# Tuning a minibinder against a SnoaL-like domain-containing protein

The residue that gives this site its character is an alanine on a target helix, small enough to let the binder's phenylalanines lie close to the backbone. The target is a SnoaL-like domain-containing protein, and the binder is a helical minibinder of 67 residues.

Target: MTAHTTAAAARIAPALTRWQQGIGAGDLDRIASAFTTDALFQGLLPEHSIGRAGVVAYYASQPVPLTVEYDVLRAHDLGDDAVVAYLEALFHLEGRDDIVTHLTLVFEREADDLLISHYHVSRVN

Starting binder: SEEKKEEKKKELEKIFKYFFGNDPRWYEQNIEIFLKNDDKLKKFLKYLKNSKESDDEIIDALFKLLD

Predicted starting complex, target first:
């Protein structure tokens, strides 16, 4: 991991922590707080949604409780106001097989926070 | 009841068209989950009401269908 990758990873950690903690607690407000107001979100379906409500609908509709573990594999600053990151994320579903995913995330500044503005996921397993 | 379920579906479609566009394949899966689980639907509606991201009139109509 390069110095730029490590620094960029530190800048996005607060939003990723909100996302992870919100998912694990089933806390829709906390999940939404990890995303920009008009975030583009593509879950494990081909179509995307727009806005925090789309993100919340996706996670609220999960059939069982879930948690997520992730590694930031790449993170690159796009100036002071944006980061692009590539993650591996393991979703643990209660009573079901884990889902391993790769994520491409764009973070953009909204007020004082660097939040997820674009979320695209592919299932590995 | 079938009439209540169909009315819930119509109101949910109004909400989902704001956020998911007009592709019925995408939002029909999400709507079906909410129609089968009132607790999940209540939790989603509470989020929308509190966040003011959707039309209160539609949200209130859906809450009445859950009572």
């Amino acid at each position: 991991m390069t110095a730029h990758t490590t620094a960029a990873a530190a800048r996005i950690a607060p939003a990723l922590t909100r996302w992870q903690q919100g998912i694990g607690a089933g806390d829709l407000d906390r999940i939404a707080s990890a995303f920009t107001t008009d975030a583009l979100f593509q879950g494990l379906l081909p179509e995307h949604s727009i806005g925090r409500a789309g993100v919340v609908a996706y996670y609220a509709s999960q059939p069982v409780p879930l948690t997520v573990e992730y590694d930031v594999l790449r993170a690159h600053d796009l100036g002071d106001d944006a980061v692009v990151a590539y993650l591996e994320a393991l979703f643990h579903l209660e009573g079901r097989d884990d889902i391993v995913t790769h994520l491409t995330l764009v973070f953009e500044r909204e007020a004082d926070d660097l939040l997820i503005s674009h979320y695209h996921v592919s299932r590995v397993n | 009841s079938e009439e209540k379920k169909e009315e819930k579906k119509k109101e949910l479609e109004k909400i989902f068209k704001y956020f998911f566009g007009n592709d019925p394949r995408w939002y029909e899966q999400n709507i079906e989950i909410f129609l089968k689980n009132d607790d999940k639907l209540k939790k989603f509606l509470k989020y929308l009401k509190n966040s003011k991201e959707s039309d209160d009139e539609i949200i209130d109509a859906l809450f009445k269908l859950l009572d």

Every structure and outcome here is computed, and nothing is measured in a lab.

## Round 1: Asn50Lys/Asp67Gln

If the binder takes on Asn50Lys/Asp67Gln, its engagement with the target will likely be greatly enhanced. Asn50, on binder helix 3, has no stable partner, whereas the longer, positive lysine forms a salt bridge with target Asp29. Terminal position 67 makes no lasting contact either way. The bridge is the likelier cause, though neither change is tested alone. Both carry forward.

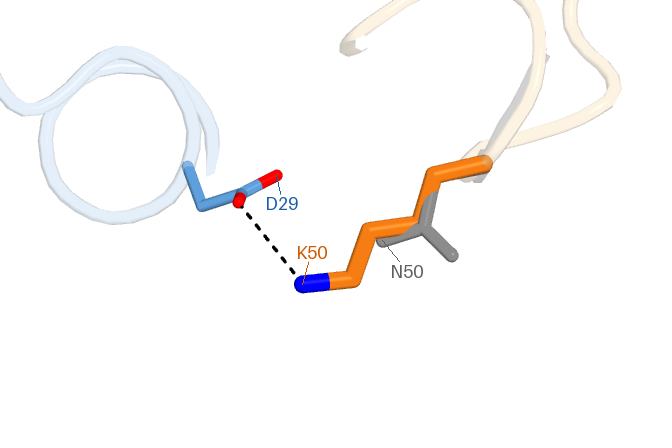
Asn50Lys beside target Asp29, with the old side chain gray, the new one orange and the target residue blue. Throughout, dashed lines are the polar contacts of just the one model drawn; only those that persist from model to model count as bonds in the text.

## Round 2: Phe44Leu/Tyr47Arg

Introduced into this binder, Phe44Leu/Tyr47Arg is a major setback for predicted binding. On helix 3, Phe44 covers target Val56, Ala57 and Ala60, while Tyr47 lies against Leu28, Asp29, Ala32 and Val56. The variant cannot be placed reliably, plausibly because this mostly nonpolar patch loses both rings. The pair is dropped.

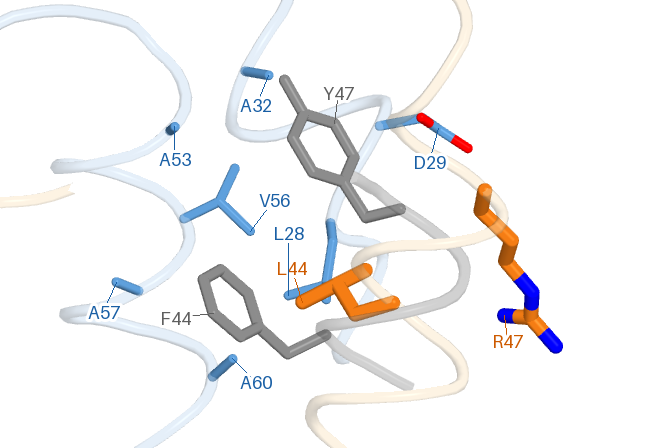
Phe44Leu/Tyr47Arg with target Leu28, Asp29, Val56 and Ala57.

## Round 3: Asn30Asp/Lys43Pro/Tyr47Phe

Relative to the running best, Asn30Asp/Lys43Pro/Tyr47Phe is predicted to make a much poorer binder. Binder Asn30 hydrogen-bonds to target Ser61, and Lys43 bonds to the target's Gly26 backbone while leaning on Leu28. No dependable arrangement emerges for the variant. Proline may distort helix 3, but the added charge and missing hydroxyl could also matter.

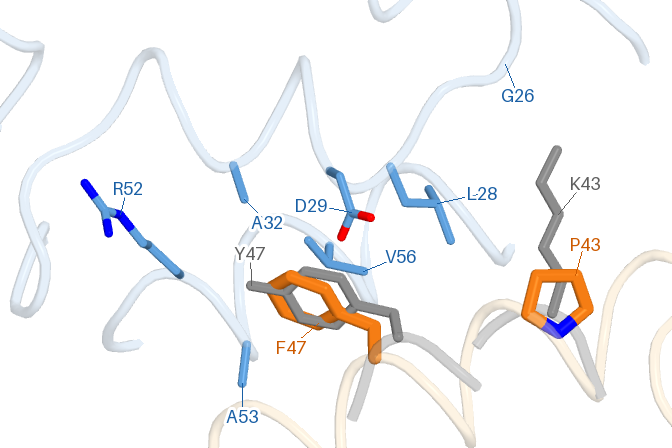
Lys43Pro/Tyr47Phe with target Gly26, Leu28 and Val56.

## Round 4: Lys40Arg/Glu53Ile

With Lys40Arg/Glu53Ile, engagement will likely be severely impaired. Lys40 on helix 3 and Glu53 in the following loop hydrogen-bond to the target backbone at Gln62 and Ala53, respectively. Arginine keeps the charge but alters the geometry, and isoleucine has no polar group. The new binding mode is uncertain, so either could be responsible.

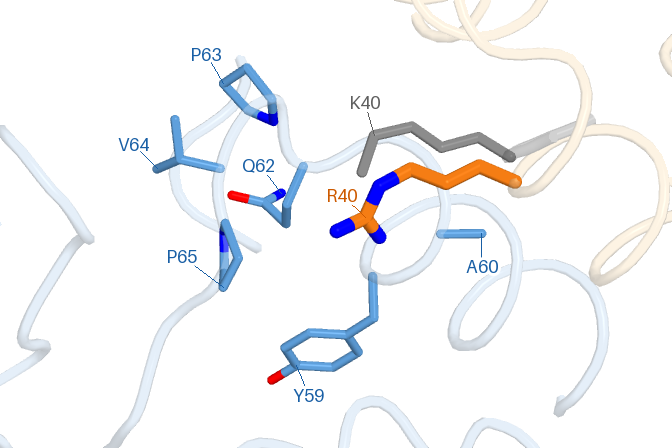
Lys40Arg near target Ala60, Gln62 and Pro63.

## Round 5: Phe20Leu/Trp26Phe/Phe34Leu

In this binder, Phe20Leu/Trp26Phe/Phe34Leu is roughly neutral for modelled binding. On helix 1, Leu20 keeps target Ser49 but loses Gly54 and Ala57. On helix 2, Phe26 keeps target Glu47 and adds Pro46, while Leu34 keeps Ser61 and loses Ala60. Smaller hydrophobic residues seem adequate in this combination, but the running best stays.

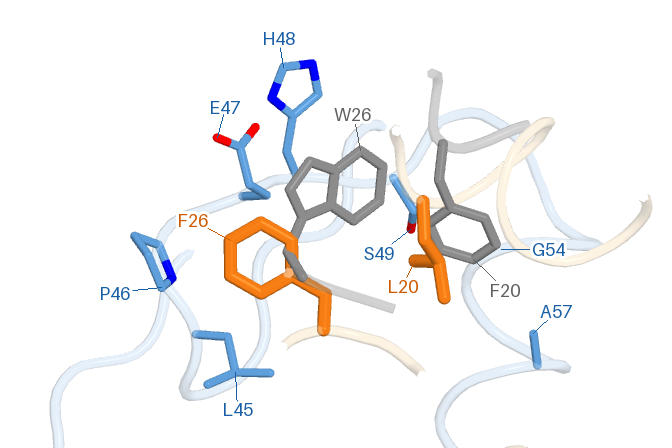
Phe20Leu/Trp26Phe with target Pro46, Glu47 and Ser49.

## Round 6: Lys43Trp/Glu53Trp

Compared with the running best, Lys43Trp/Glu53Trp is expected to bind far more poorly. The original flexible side chains reach the target backbone at Gly26 and Ala53. Bulky indoles may fail to reproduce one or both links, although there is no trustworthy placement to inspect.

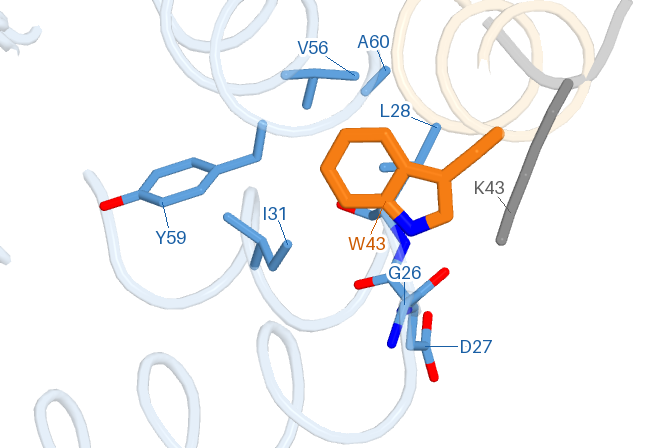
Lys43Trp with target Gly26, Asp27 and Leu28.

## Round 7: Phe20Tyr/Phe34Gln

If the binder adopts Phe20Tyr/Phe34Gln, its engagement will likely be sharply weakened. Binder Phe20 rests on target Ser49, Gly54 and Ala57, and Phe34 on Ala60 and Ser61. The variant's contacts are unresolved. Tyrosine preserves a ring while glutamine makes a hydrophobic position polar, so position 34 is the more natural suspect.

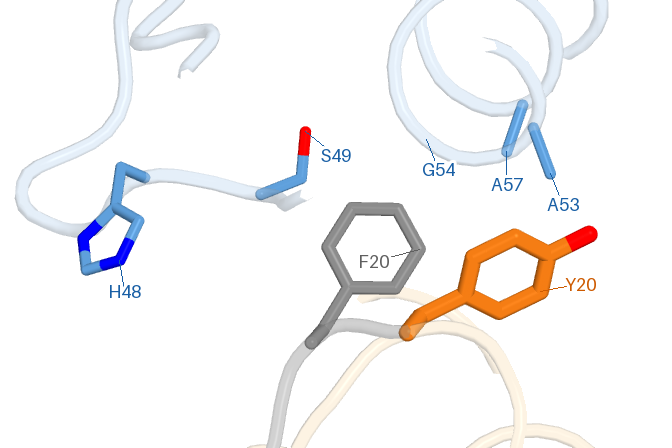
Phe20Tyr with target Ser49, Gly54 and Ala57.

## Round 8: Phe20Thr/Lys43Ser/Tyr47Asp

Introducing Phe20Thr/Lys43Ser/Tyr47Asp is a large setback for computed binding, and no convincing complex results. All three side chains shrink, probably giving up packing around target Ser49 and Leu28. Binder Asp47 would also put a negative charge near target Asp29.

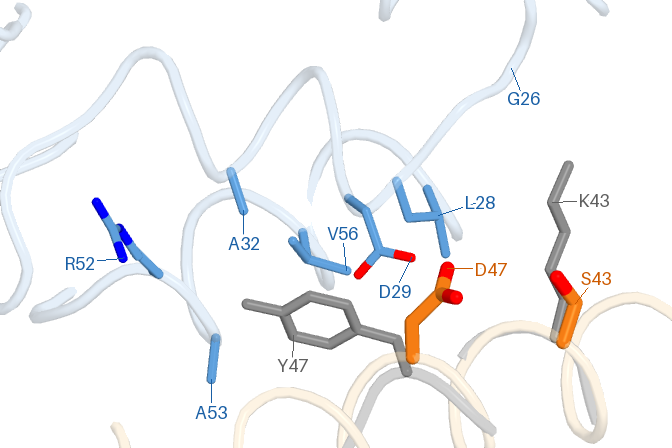
Lys43Ser/Tyr47Asp with target Gly26, Leu28 and Asp29.

## Round 9: Phe16Tyr/Phe44Tyr

Against the running best, Phe16Tyr/Phe44Tyr gives a far poorer predicted binder. Phe16 on helix 1 and Phe44 on helix 3 both touch the central alanine, target Ala57. An added hydroxyl there may lack room or a hydrogen-bond partner, but the variant's placement is too uncertain to tell.

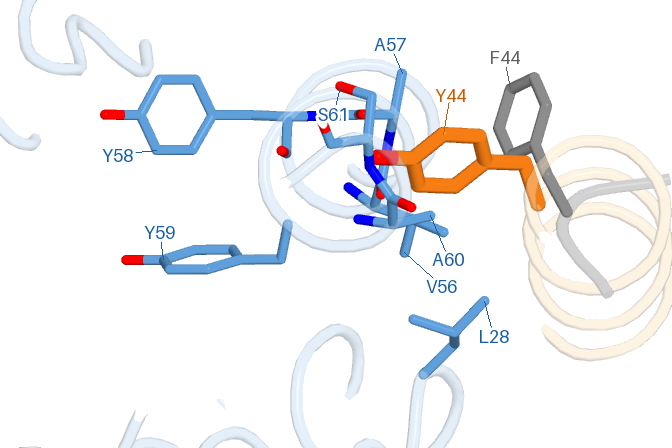
Phe44Tyr over target Val56, Ala57 and Ala60.

## Round 10: Tyr47Trp/Glu53Leu

With Tyr47Trp/Glu53Leu, engagement will likely suffer badly. Tryptophan may be too broad for tyrosine's place against target Leu28 and Val56, and leucine's side chain cannot hydrogen-bond to target Ala53. Without a reliable complex, both ideas remain inferences. The round 1 design is still the running best.

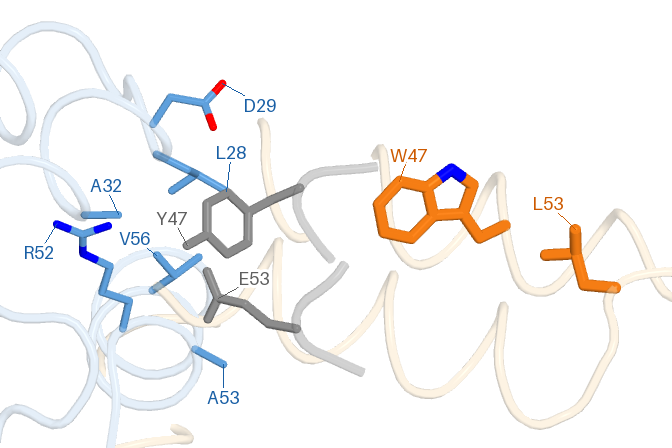
Tyr47Trp/Glu53Leu with target Leu28, Ala53 and Val56.

## Round 11: Phe20Tyr/Ser54Val

Introduced into this binder, Phe20Tyr/Ser54Val is an improvement for predicted binding. The ring at position 20 keeps target Ser49 and trades Gly54 and Ala57 for Glu47 and His48, a polar loop that may suit tyrosine. Binder loop position 54 has no persistent contact before or after, though it could act indirectly. Both changes are kept, and the result points further toward Phe34Gln as round 7's problem.

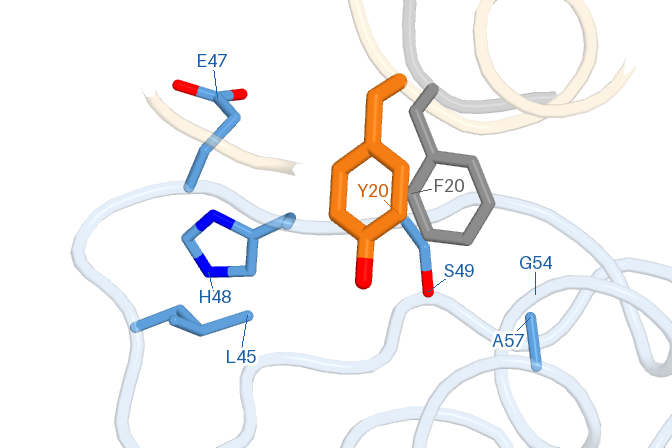
Phe20Tyr beside target Glu47, His48 and Ser49.

## Round 12: Lys17Ser/Trp26Ile/Gln29Pro

Relative to the running best, Lys17Ser/Trp26Ile/Gln29Pro is expected to make a better binder. Ile26 retains target Glu47 but gives up Pro46, and binder Tyr20 gains packing against target Leu45. Positions 17 and 29 have no stable target contact in either design. A small adjustment around helix 2 is conceivable, but the contacts do not reveal which change helps. All three carry forward.

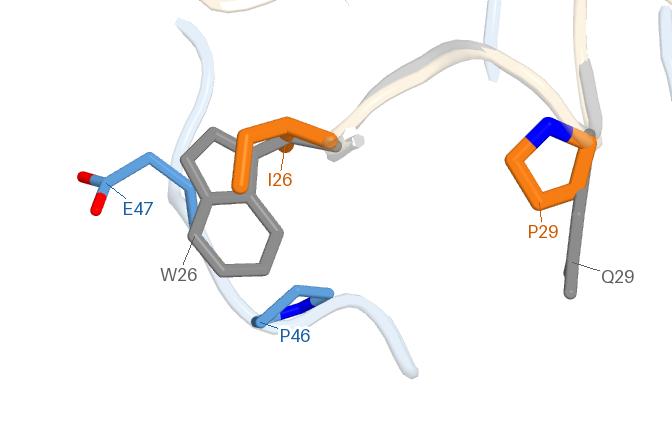
Trp26Ile/Gln29Pro with target Pro46 and Glu47.

## Round 13: Ile33Gly/Lys43Ala

If the binder takes on Ile33Gly/Lys43Ala, its engagement will likely be greatly impaired. Gly33, on helix 2, loses isoleucine's packing against target Ser61 and Pro63. Ala43 loses the bond to target Gly26 and only grazes Leu28. The binder shifts, so Phe19 lets go of target Ile50 and Gly54, and Tyr20 of Leu45. New contacts from Phe34 to target Ala57 and from Lys40 to the Pro63 backbone apparently do not compensate.

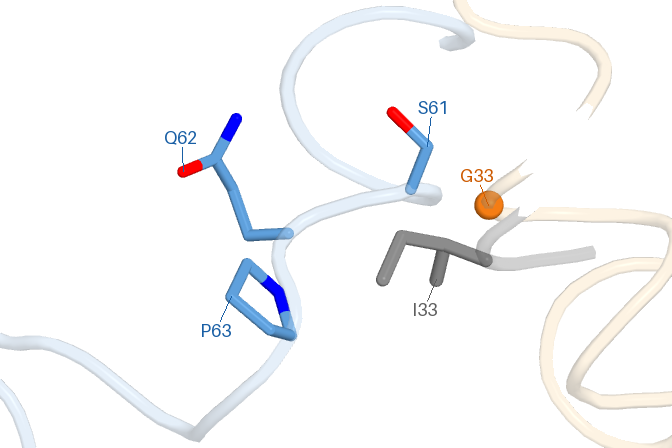
Ile33Gly with target Ser61, Gln62 and Pro63.

## Round 14: Asn30Phe/Glu53Ser

In this binder, Asn30Phe/Glu53Ser is a setback for modelled binding. Phe30, on helix 2, exchanges the hydrogen bond to target Ser61 for packing against Leu45, Tyr58 and Ser61. The short Ser53 loses the backbone bond to target Ala53 and hardly reaches it. The added packing seems not to repay the lost polar links.

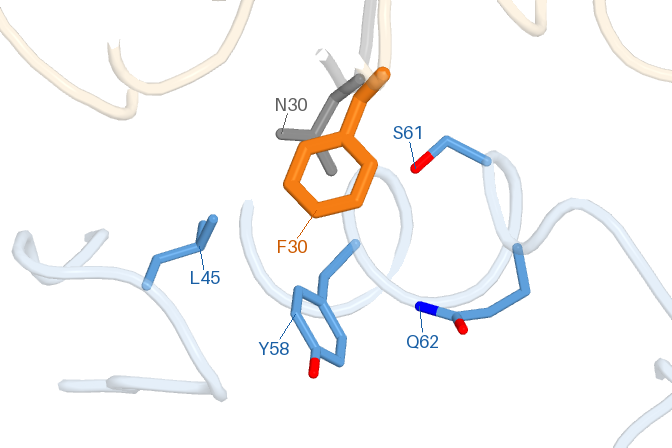
Asn30Phe among target Leu45, Tyr58 and Ser61.

## Round 15: Phe34Gly/Tyr47Ser

Next to the running best, Phe34Gly/Tyr47Ser is predicted to be a much poorer binder, with no well-defined docking. The changes strip one ring from target Ala60 and Ser61 and another from the patch around Leu28 and Val56. Glycine may also loosen helix 2.

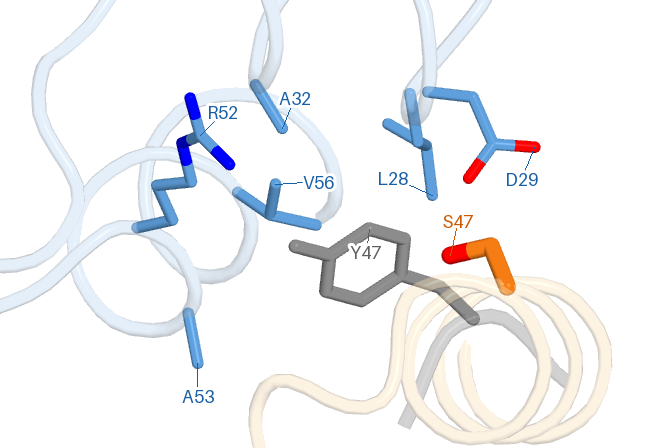
Tyr47Ser with target Leu28, Ala32 and Val56.

## Round 16: Phe44Leu/Tyr47Leu

Given Phe44Leu/Tyr47Leu, the binder's engagement will likely fall steeply. Both positions stay hydrophobic, yet the variant finds no reliable fit. This suggests that the surface around target Val56 needs the breadth of an aromatic ring at one or both.

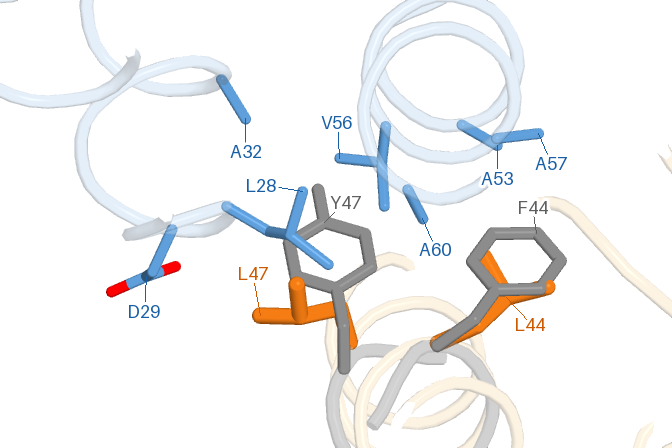
Phe44Leu/Tyr47Leu with target Leu28, Val56 and Ala60.

## Round 17: Phe19Ser/Asn30Met/Lys43Tyr

Introduced together, Phe19Ser/Asn30Met/Lys43Tyr is about neutral for predicted binding. Ser19, on helix 1, keeps the backbone-to-backbone bond with target Ile50 and replaces packing on Ala53 and Gly54 with hydrogen bonds to the Ile50 and Gly54 backbones. Binder Tyr20 also gains packing and a backbone bond at Gly54. Tyr43 preserves lysine's contacts with target Gly26 and Leu28.

Met30 swaps its hydrogen bond for contact with target Leu45, Tyr58 and Ser61, just as Phe30 does, which hints that Glu53Ser contributes to the loss in round 14. These changes are not kept.

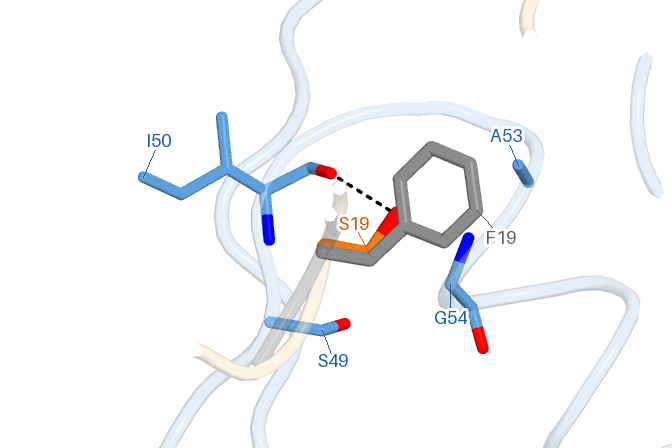
Phe19Ser with target Ile50, Ala53 and Gly54.

## What this target wants

The overall best is the round 12 design, predicted to bind far better than the start. It carries Lys17Ser/Phe20Tyr/Trp26Ile/Gln29Pro/Asn50Lys/Ser54Val/Asp67Gln.

Final binder: SEEKKEEKKKELEKIFSYFYGNDPRIYEPNIEIFLKNDDKLKKFLKYLKKSKEVDDEIIDALFKLLQ

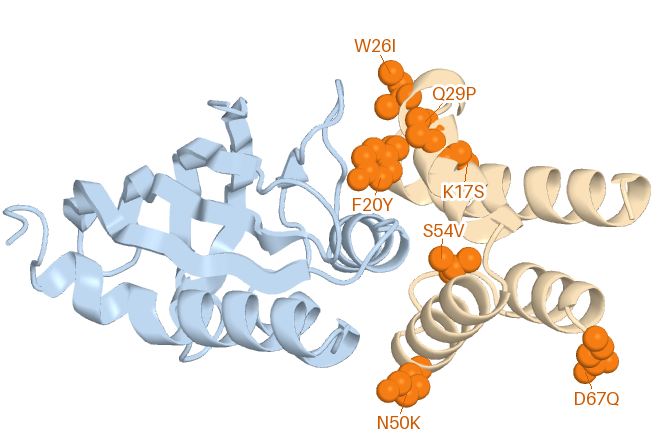
The final complex, with the target pale blue, the binder pale orange and side chains that differ from the start as orange spheres.

The predictions favor an aromatic core, with binder Phe44 and Tyr47 covering the surface around target Leu28, Val56 and Ala57, supported by Phe16 and hydrophobic residues at 33 and 34. Around it, they favor side chains with polar reach: Lys50 to target Asp29, Tyr20 along the His48 loop, and Lys40, Lys43 and Glu53 to the target backbone. Binder positions 19, 20, 26 and 30 accept some variety, and in the combinations tried, so do 34 (leucine) and 43 (tyrosine).

Because changes always come in groups, each position's role is an inference. Still, every variant that alters binder Phe44, Tyr47 or Glu53 fares worse. The predictions favor leaving those alone and avoiding glycine or polar replacements where the binder's helices form that hydrophobic core.